The target is a toxin from Nitrospirota, possibly a single domain of it: MVVNWDNDKNLQLKKERDITFEQVLIAIETGGLLDILDHPSKEGYPDQVVFLVRVNDYVYAVPTVIKKEEFFLKTIYPSRKYTDLYLPGNRRKKYED

The starting binder is an antibody Fv: VH: QVQLVQSGAEVKKPGSSVKVSCKASGGSSDDNVISWVRQAPGQGLEWMGSIDMVFGITNYAQKFQGRVTITADESTSTAYMELSSLRSEDTAVYYCAREKIYSLAHWGQGTLVTVSS VL: DIQMTQSPSSVSASVGDRVTITCRASQGIKNGLNWYQQKPGKAPKLLIYAADSLQSGVPSRFSGSGSGTDFTLTISSLQPEDFATYYCQQSKYFPTFGQGTKVEIK

Folding the sequences together gives this model.
């Protein structure tokens, strides 16, 4: 199984969010894959899932298209819901009102 | 060309809910995220939350967690923001904005929600 | 969440002046910083993304700089149409805005 992504998207993620698909892949390979969620509309998008991946102090949602031989990573979002769920002690940073 | 058109102004009583719509047209299939940002009179911008309209992934600002629900109907390219348990301090202009390259590049015209008792 | 603090709160300047607005993040955000302009009664307009990248259609007198925690928006020669409030916003994590800087033309 090959993991791929769009290189231009990866550069944009690095620049704007300081996160890359390489970091996600390393996290998956080192025990950071926490869950795989089905697409909310599975009948219409049976090949689409969301990886929940811990990278440092955050859990990220990684929309992914699955084909026979390939996981294609689409983008990377930080997830407040799953960061709070999986990392409650690490996410007790003070927030502004 | 990307355009975001929001529903009209609303006047609400404290304790009620409001649901604002945001219809998106144009744009790229790779830019699926709509954010909601509000601005109280004379105040700054405040991010409320966002939704990926294709994957349904939502994020909410901690201040609004439990009171805000953001949904989307991909078939009509419309996002919705519902804010419950309204208070007078929720009086604000509510904007939707479409992300491009993780910035808020395109904004709706704004929807004034007035909460008066 | 990451707090964004802008300085100054307001500035009064003449046409042709160089205006500098600063924004500080409460923790490192590398280059994940955007700048917006908002005129009264209008939606915000994106000026700068990724700290220093100029949005299409934005005049070249606007520039952004900085990385990590300290960022600057510069208007090299202030024009009458630049009367507005300016906001920074970090995009690295869950978006947060600075409190705004009002630029007034003398």
């Amino acid at each position: 199984m090959v993991v791929n992504w769009d290189n231009d998207k990866n550069l944009q993620l690095k620049k704007e969010r300081d996160i890359t698909f390489e970091q996600v892949l390393i996290a998956i390979e080192t025990g950071g894959l926490l869950d795989i969620l089905d697409h909310p509309s599975k009948e219409g998008y049976p090949d689409q899932v969301v990886f929940l991946v811990r990278v440092n102090d955050y859990v990220y949602a990684v929309p992914t298209v699955i084909k026979k031989e390939e996981f294609f990573l689409k983008t990377i979002y930080p997830s407040r819901k799953y960061t709070d769920l999986y990392l409650p002690g690490n996410r007790r940073k003070k927030y502004e009102d | 060309q990307v355009q975001l058109v929001q529903s009209g102004a609303e006047v609400k009583k404290p304790g009620s809910s409001v649901k604002v719509s945001c219809k998106a047209s144009g744009g790229s299939s790779d830019d699926n995220v709509i954010s909601w940002v509000r601005q109280a009179p004379g105040q700054g911008l405040e991010w409320m939350g966002s939704i990926d309209m294709v994957f349904g992934i939502t994020n909410y600002a901690q201040k609004f967690q439990g009171r805000v629900t953001i949904t989307a109907d991909e078939s009509t390219s419309t996002a919705y923001m519902e804010l419950s348990s309204l208070r007078s301090e929720d009086t604000a202009v509510y904007y939707c904005a479409r992300e491009k390259i993780y910035s808020l590049a395109h904004w709706g015209q704004g929807t004034l929600v007035t909460v008066s008792s | 969440d990451i707090q964004m603090t802008q300085s100054p709160s307001s500035v009064s300047a003449s046409v042709g002046d160089r205006v500098t607005i600063t924004c500080r993040a409460s923790q490192g955000i590398k280059n994940g910083l955007n700048w917006y302009q908002q005129k009264p009664g209008k939606a915000p307009k994106l000026l700068i993304y990724a700290a220093d990248s100029l949005q299409s259609g934005v005049p070249s007198r606007f520039s952004g700089s900085g990385s990590g925690t300290d960022f600057t928006l510069t208007i090299s020669s202030l024009q009458p149409e630049d009367f507005a409030t300016y906001y920074c916003q970090q995009s690295k994590y869950f978006p947060t805005f600075g409190q705004g800087t009002k630029v007034e033309i003398k």

The site joins a helical stretch of the target around Q12 to R17, a strand surface bearing V50, Y58 and P63, and loops carrying D18, H39 and Y77 to R80. Numbering runs sequentially along each chain, and binder residues are marked heavy or light. All structures and binding effects here come from prediction, not from laboratory measurement.

## Mutant 1: heavy 102

Problem: What does heavy Y102→D do in CDR-H3?

Solution: The modelled interface deteriorates sharply. The tyrosine packs against target Q12, L13, E16 and R17 and hydrogen-bonds to T75. Aspartate yields no reliable binding mode, probably because a small acid cannot replace the ring.

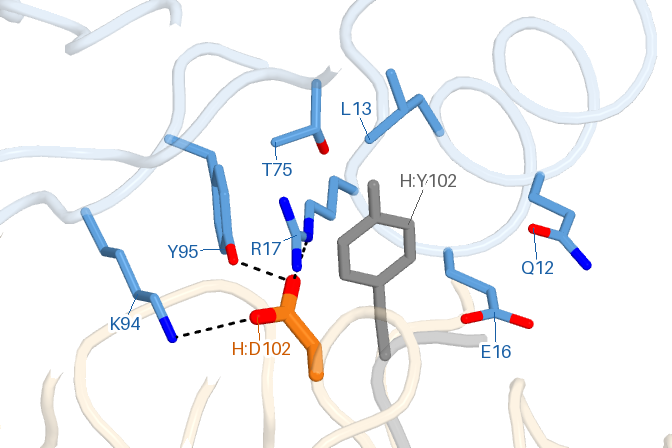
Heavy Y102→D, old side chain gray and new orange, with target Q12, L13, E16, R17 and T75 in blue. Here and below, any dashes link polar atoms that lie close in one sampled model; the text goes by what most predictions agree on, which may be fewer bonds.

## Mutant 2: heavy 52

Problem: How does heavy D52→T fare in CDR-H2?

Solution: It is predicted to destabilize the complex severely. Aspartate both hydrogen-bonds to and rests against target Y77. Threonine may be unable to reproduce that geometry, and the binder cannot be placed with confidence.

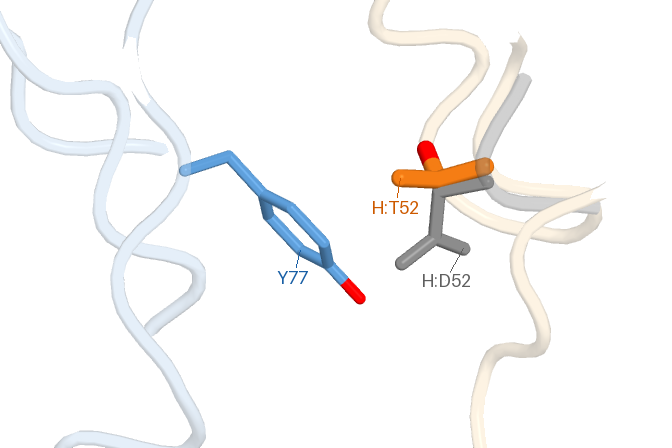
Heavy D52→T beside target Y77.

## Mutant 3: heavy 101

Problem: What follows from heavy I101→Y in CDR-H3?

Solution: The modelled interaction holds about steady. Both side chains lie against target Q12, so the ring finds no new partner. Elsewhere, a hydrogen bond to target K9 appears and a salt bridge to K15 disappears. The starting design remains the running best.

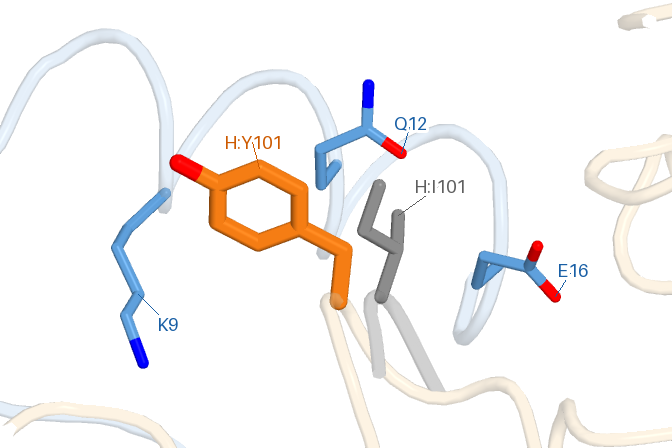
Heavy I101→Y with target K9, Q12 and E16.

## Mutant 4: light 93

Problem: What does light Y93→W bring to CDR-L3?

Solution: The modelled interaction gets stronger, and this becomes the running best. Tyrosine packs only on target Y58, whereas tryptophan also reaches target Y60, P78, K94 and Y95. The broader ring plausibly covers enough of this largely aromatic patch to outweigh a lost hydrogen bond from light S53 to target K15.

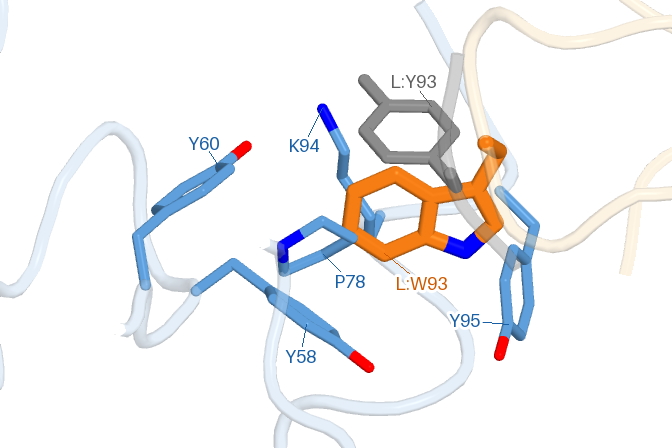
Light Y93→W with target Y58, Y60, P78, K94 and Y95.

## Mutant 5: heavy 99

Problem: What happens with the charge reversal heavy E99→K in CDR-H3?

Solution: The modelled interface deteriorates. A salt bridge to target R17 gives way to two positive charges close together, which likely repel. Hydrogen bonds to target T75 and E16 are lost too.

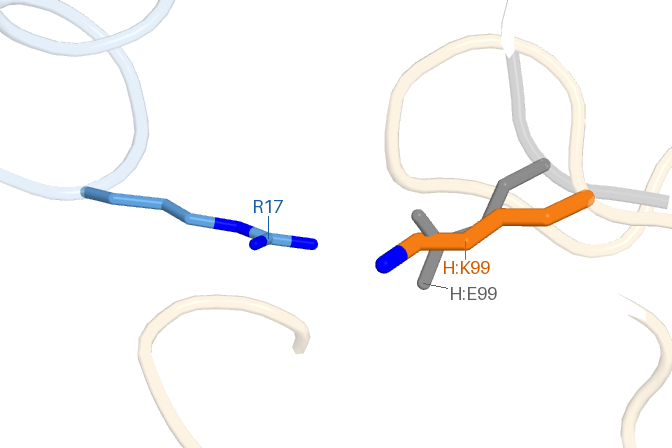
Heavy E99→K beside target R17.

## Mutant 6: light 91

Problem: How does CDR-L3 respond to light S91→D?

Solution: The modelled interaction gets far weaker, with no dependable placement of the binder. Serine hydrogen-bonds to target E16 and, through its backbone, to R17. Aspartate presumably sets one acid against another.

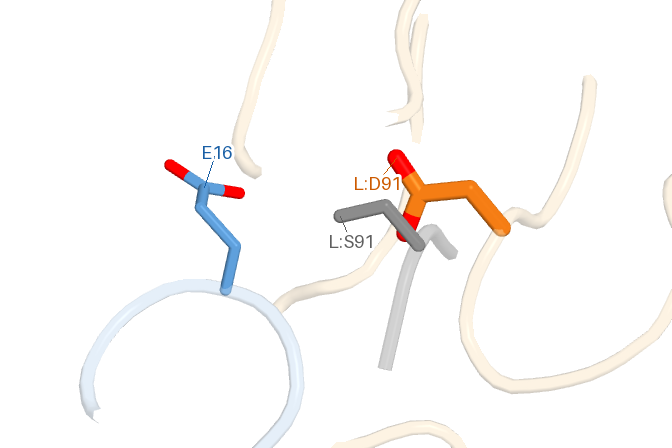
Light S91→D beside target E16.

## Mutant 7: light 30

Problem: What is the effect of light K30→S in CDR-L1?

Solution: The modelled interface is about as good as the running best's. Lysine forms a salt bridge with target D18, while serine only grazes K15 and D18. That bridge may contribute little, though contacts elsewhere also shift.

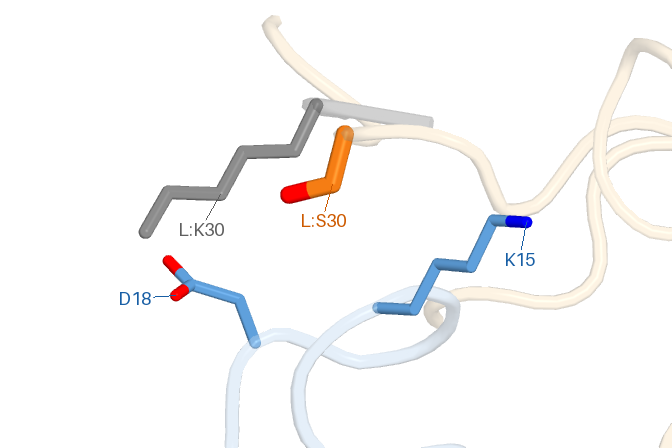
Light K30→S with target K15 and D18.

## Mutant 8: light 32

Problem: What comes of light G32→N in CDR-L1?

Solution: It is predicted to destabilize the complex. Glycine hardly meets the target, while asparagine hydrogen-bonds to the backbone of target K15 and E16 and packs on E16. However, CDR-H3 loses contacts with target Q12, L13 and T75, which may cost more than the new bonds repay.

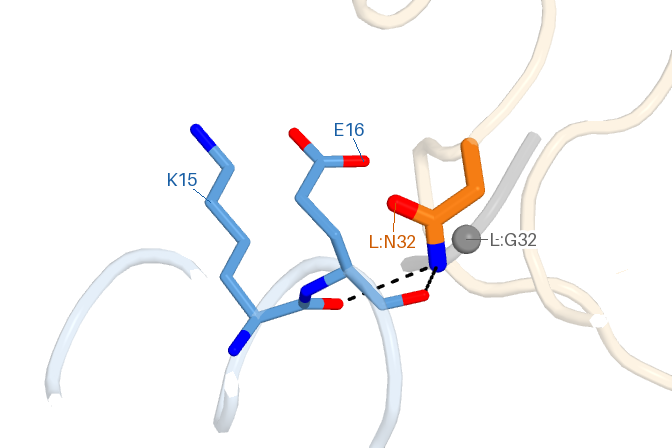
Light G32→N with target K15 and E16.

## Mutant 9: light 32

Problem: And light G32→K, at the same position?

Solution: The modelled interaction is essentially unchanged. Lysine hydrogen-bonds to the target K15 backbone and lies against E16, but CDR-H3 again loses contacts, now with target Q12, L13 and R17. A charge that complements E16 might explain why it fares better than asparagine. The running best keeps glycine.

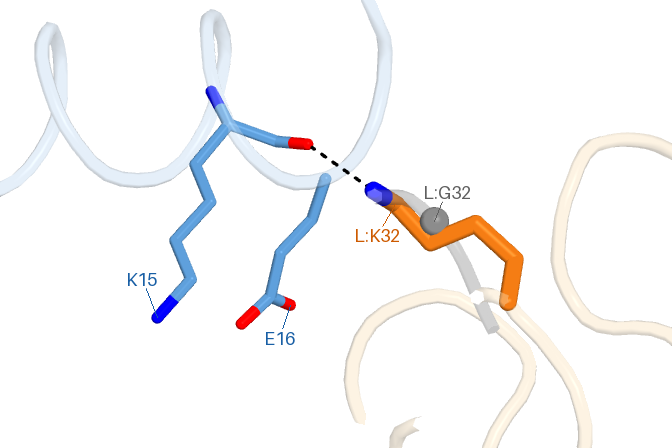
Light G32→K with target K15 and E16.

## Mutant 10: light 94

Problem: What does one added hydroxyl, light F94→Y, do in CDR-L3?

Solution: The modelled interface deteriorates badly. Phenylalanine sits against target Y58, P78 and R80. The hydroxyl may lack room or a partner there, but with no trustworthy structure for the mutant, this is conjecture.

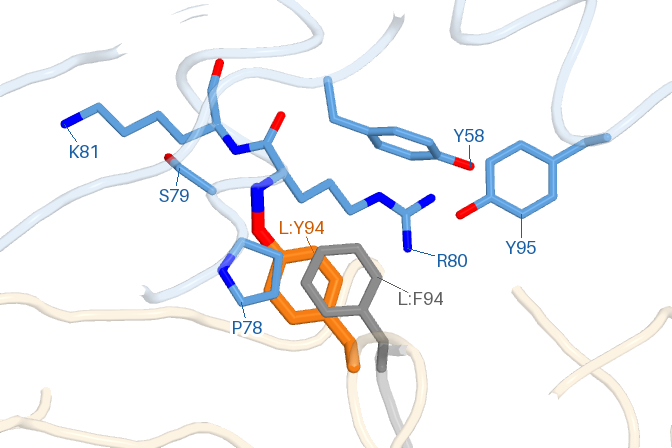
Light F94→Y with target Y58, P78, S79 and R80.

## Mutant 11: heavy 59

Problem: How does heavy N59→I play out in CDR-H2?

Solution: The modelled interaction gets weaker. Asparagine hydrogen-bonds to the backbone of target P78 and R80, whereas isoleucine, with no polar group, merely brushes P78. Neighbouring heavy Y60 also loses its backbone bond to target R80.

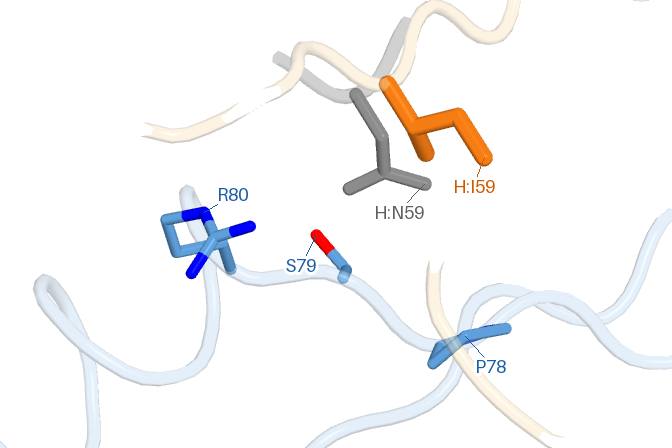
Heavy N59→I with target P78, S79 and R80.

## Mutant 12: light 92

Problem: What results from light K92→E in CDR-L3?

Solution: The edit is predicted to destabilize the complex greatly, and no convincing binding mode emerges. Lysine lies against target R17 and D18, so glutamate there would likely be repelled by D18.

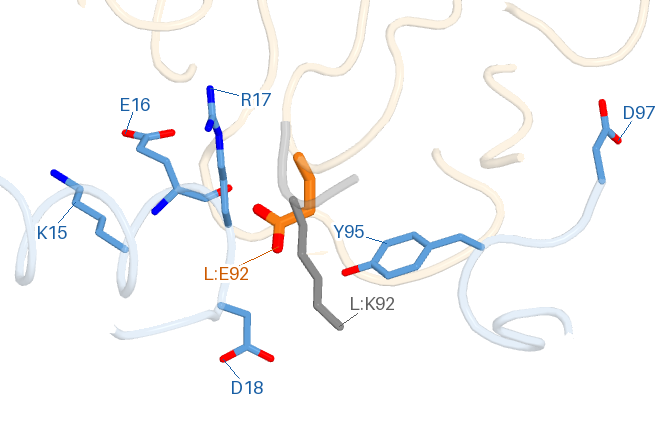
Light K92→E with target E16, R17 and D18.

## Mutant 13: heavy 55

Problem: Where does heavy F55→Q in CDR-H2 lead?

Solution: The modelled interaction gets much weaker. Phenylalanine packs against target H39, Q48, V50 and P63, and glutamine keeps only P63. A flexible, polar side chain seems a poor cover for this partly hydrophobic surface.

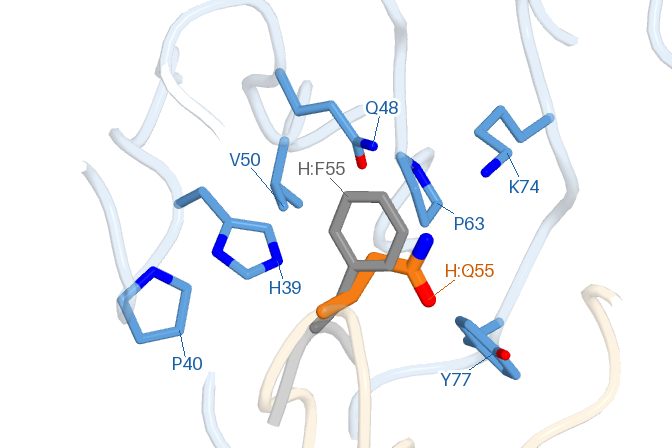
Heavy F55→Q with target H39, Q48, V50 and P63.

## Mutant 14: light 93

Problem: What about light W93→Q in CDR-L3?

Solution: The modelled interface deteriorates steeply. Tryptophan's broad packing shrinks to faint contact with target Y58 and P78. Since tyrosine falls between glutamine and tryptophan, aromatic area appears to be what counts here.

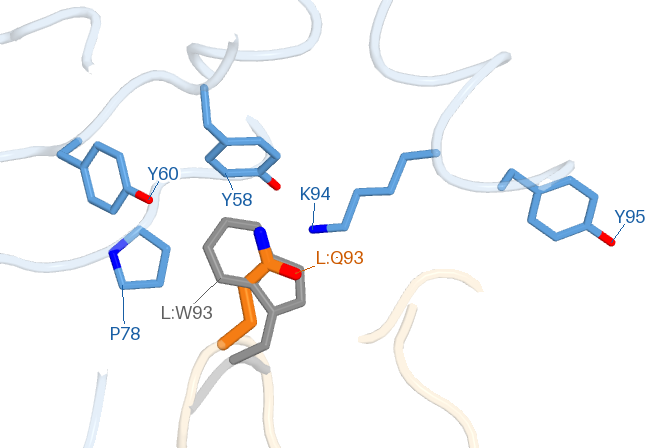
Light W93→Q with target Y58, Y60, P78, K94 and Y95.

## Mutant 15: heavy 101

Problem: What changes with heavy I101→L in CDR-H3?

Solution: The modelled interaction stays roughly level, although leucine only skims target Q12 and E16 where isoleucine packs on Q12. With tyrosine also neutral, the position looks tolerant. The running best retains isoleucine.

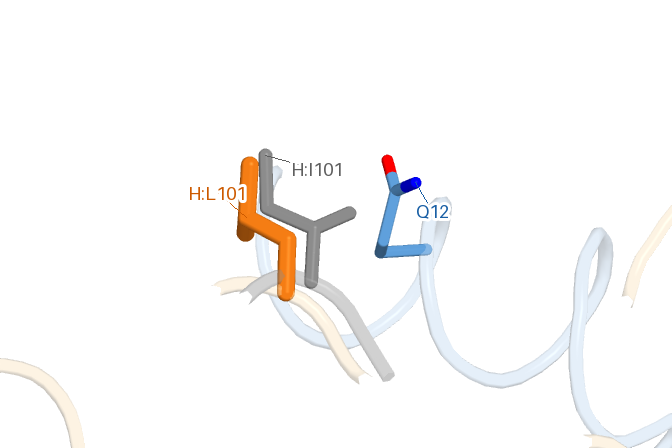
Heavy I101→L beside target Q12.

## Mutant 16: heavy 102

Problem: What does removing a hydroxyl, heavy Y102→F, do in CDR-H3?

Solution: The modelled interface improves greatly, making this the running best. The ring still packs on target Q12, L13, E16 and R17, but tyrosine's hydrogen bonds to K9 and T75 go, as does the salt bridge from heavy E99 to target R17. Light K30 gains a bond to the target K14 backbone. These contacts do not explain so large a gain; perhaps the hydroxyl costs more to bury than its bonds return.

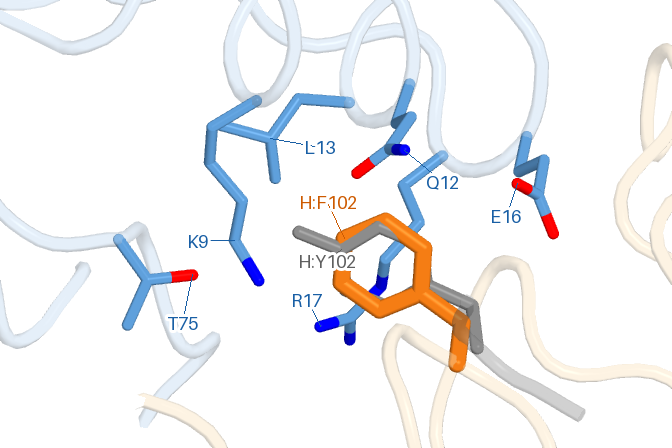
Heavy Y102→F with target K9, Q12, L13, E16, R17 and T75.

## Mutant 17: heavy 56

Problem: How does heavy G56→V affect CDR-H2?

Solution: It is predicted to stabilize the complex and joins the running best. Glycine makes no lasting target contact, whereas valine packs on target P40, a natural nonpolar partner. Heavy F55 also gains target T64 and K74, and heavy F102 gains K9, suggesting a closer fit overall.

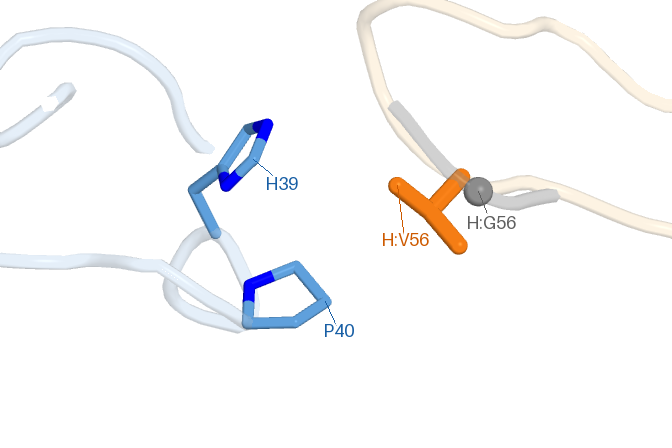
Heavy G56→V with target H39 and P40.

## What the target wants

The overall best carries light Y93→W, heavy Y102→F and heavy G56→V, and its confidently modelled interface is far better than the starting one: VH: QVQLVQSGAEVKKPGSSVKVSCKASGGSSDDNVISWVRQAPGQGLEWMGSIDMVFVITNYAQKFQGRVTITADESTSTAYMELSSLRSEDTAVYYCAREKIFSLAHWGQGTLVTVSS VL: DIQMTQSPSSVSASVGDRVTITCRASQGIKNGLNWYQQKPGKAPKLLIYAADSLQSGVPSRFSGSGSGTDFTLTISSLQPEDFATYYCQQSKWFPTFGQGTKVEIK

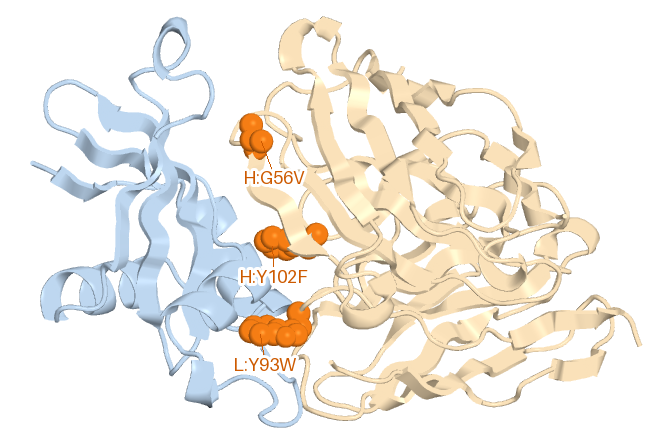
The whole final complex, target pale blue and binder pale orange, with changed side chains as orange spheres.

The predictions favor aromatic rings at four positions: heavy F102 against the target helix, heavy F55 over target V50 and P63, and light W93 and F94 around target Y58 and P78. Heavy V56 adds nonpolar packing on target P40. Among polar positions, they favor keeping heavy D52 for target Y77, heavy N59 for the target P78 backbone, and serine and lysine at light 91 and 92. Heavy 101 and light 30 tolerate the alternatives tried.

They disfavor acids at light 91 and 92 near target E16 and D18, lysine at heavy 99 facing target R17, and nonaromatic polar replacements for the rings. Phenylalanine beats tyrosine at both heavy 102 and light 94, and new hydrogen bonds at light 32 bring no predicted gain.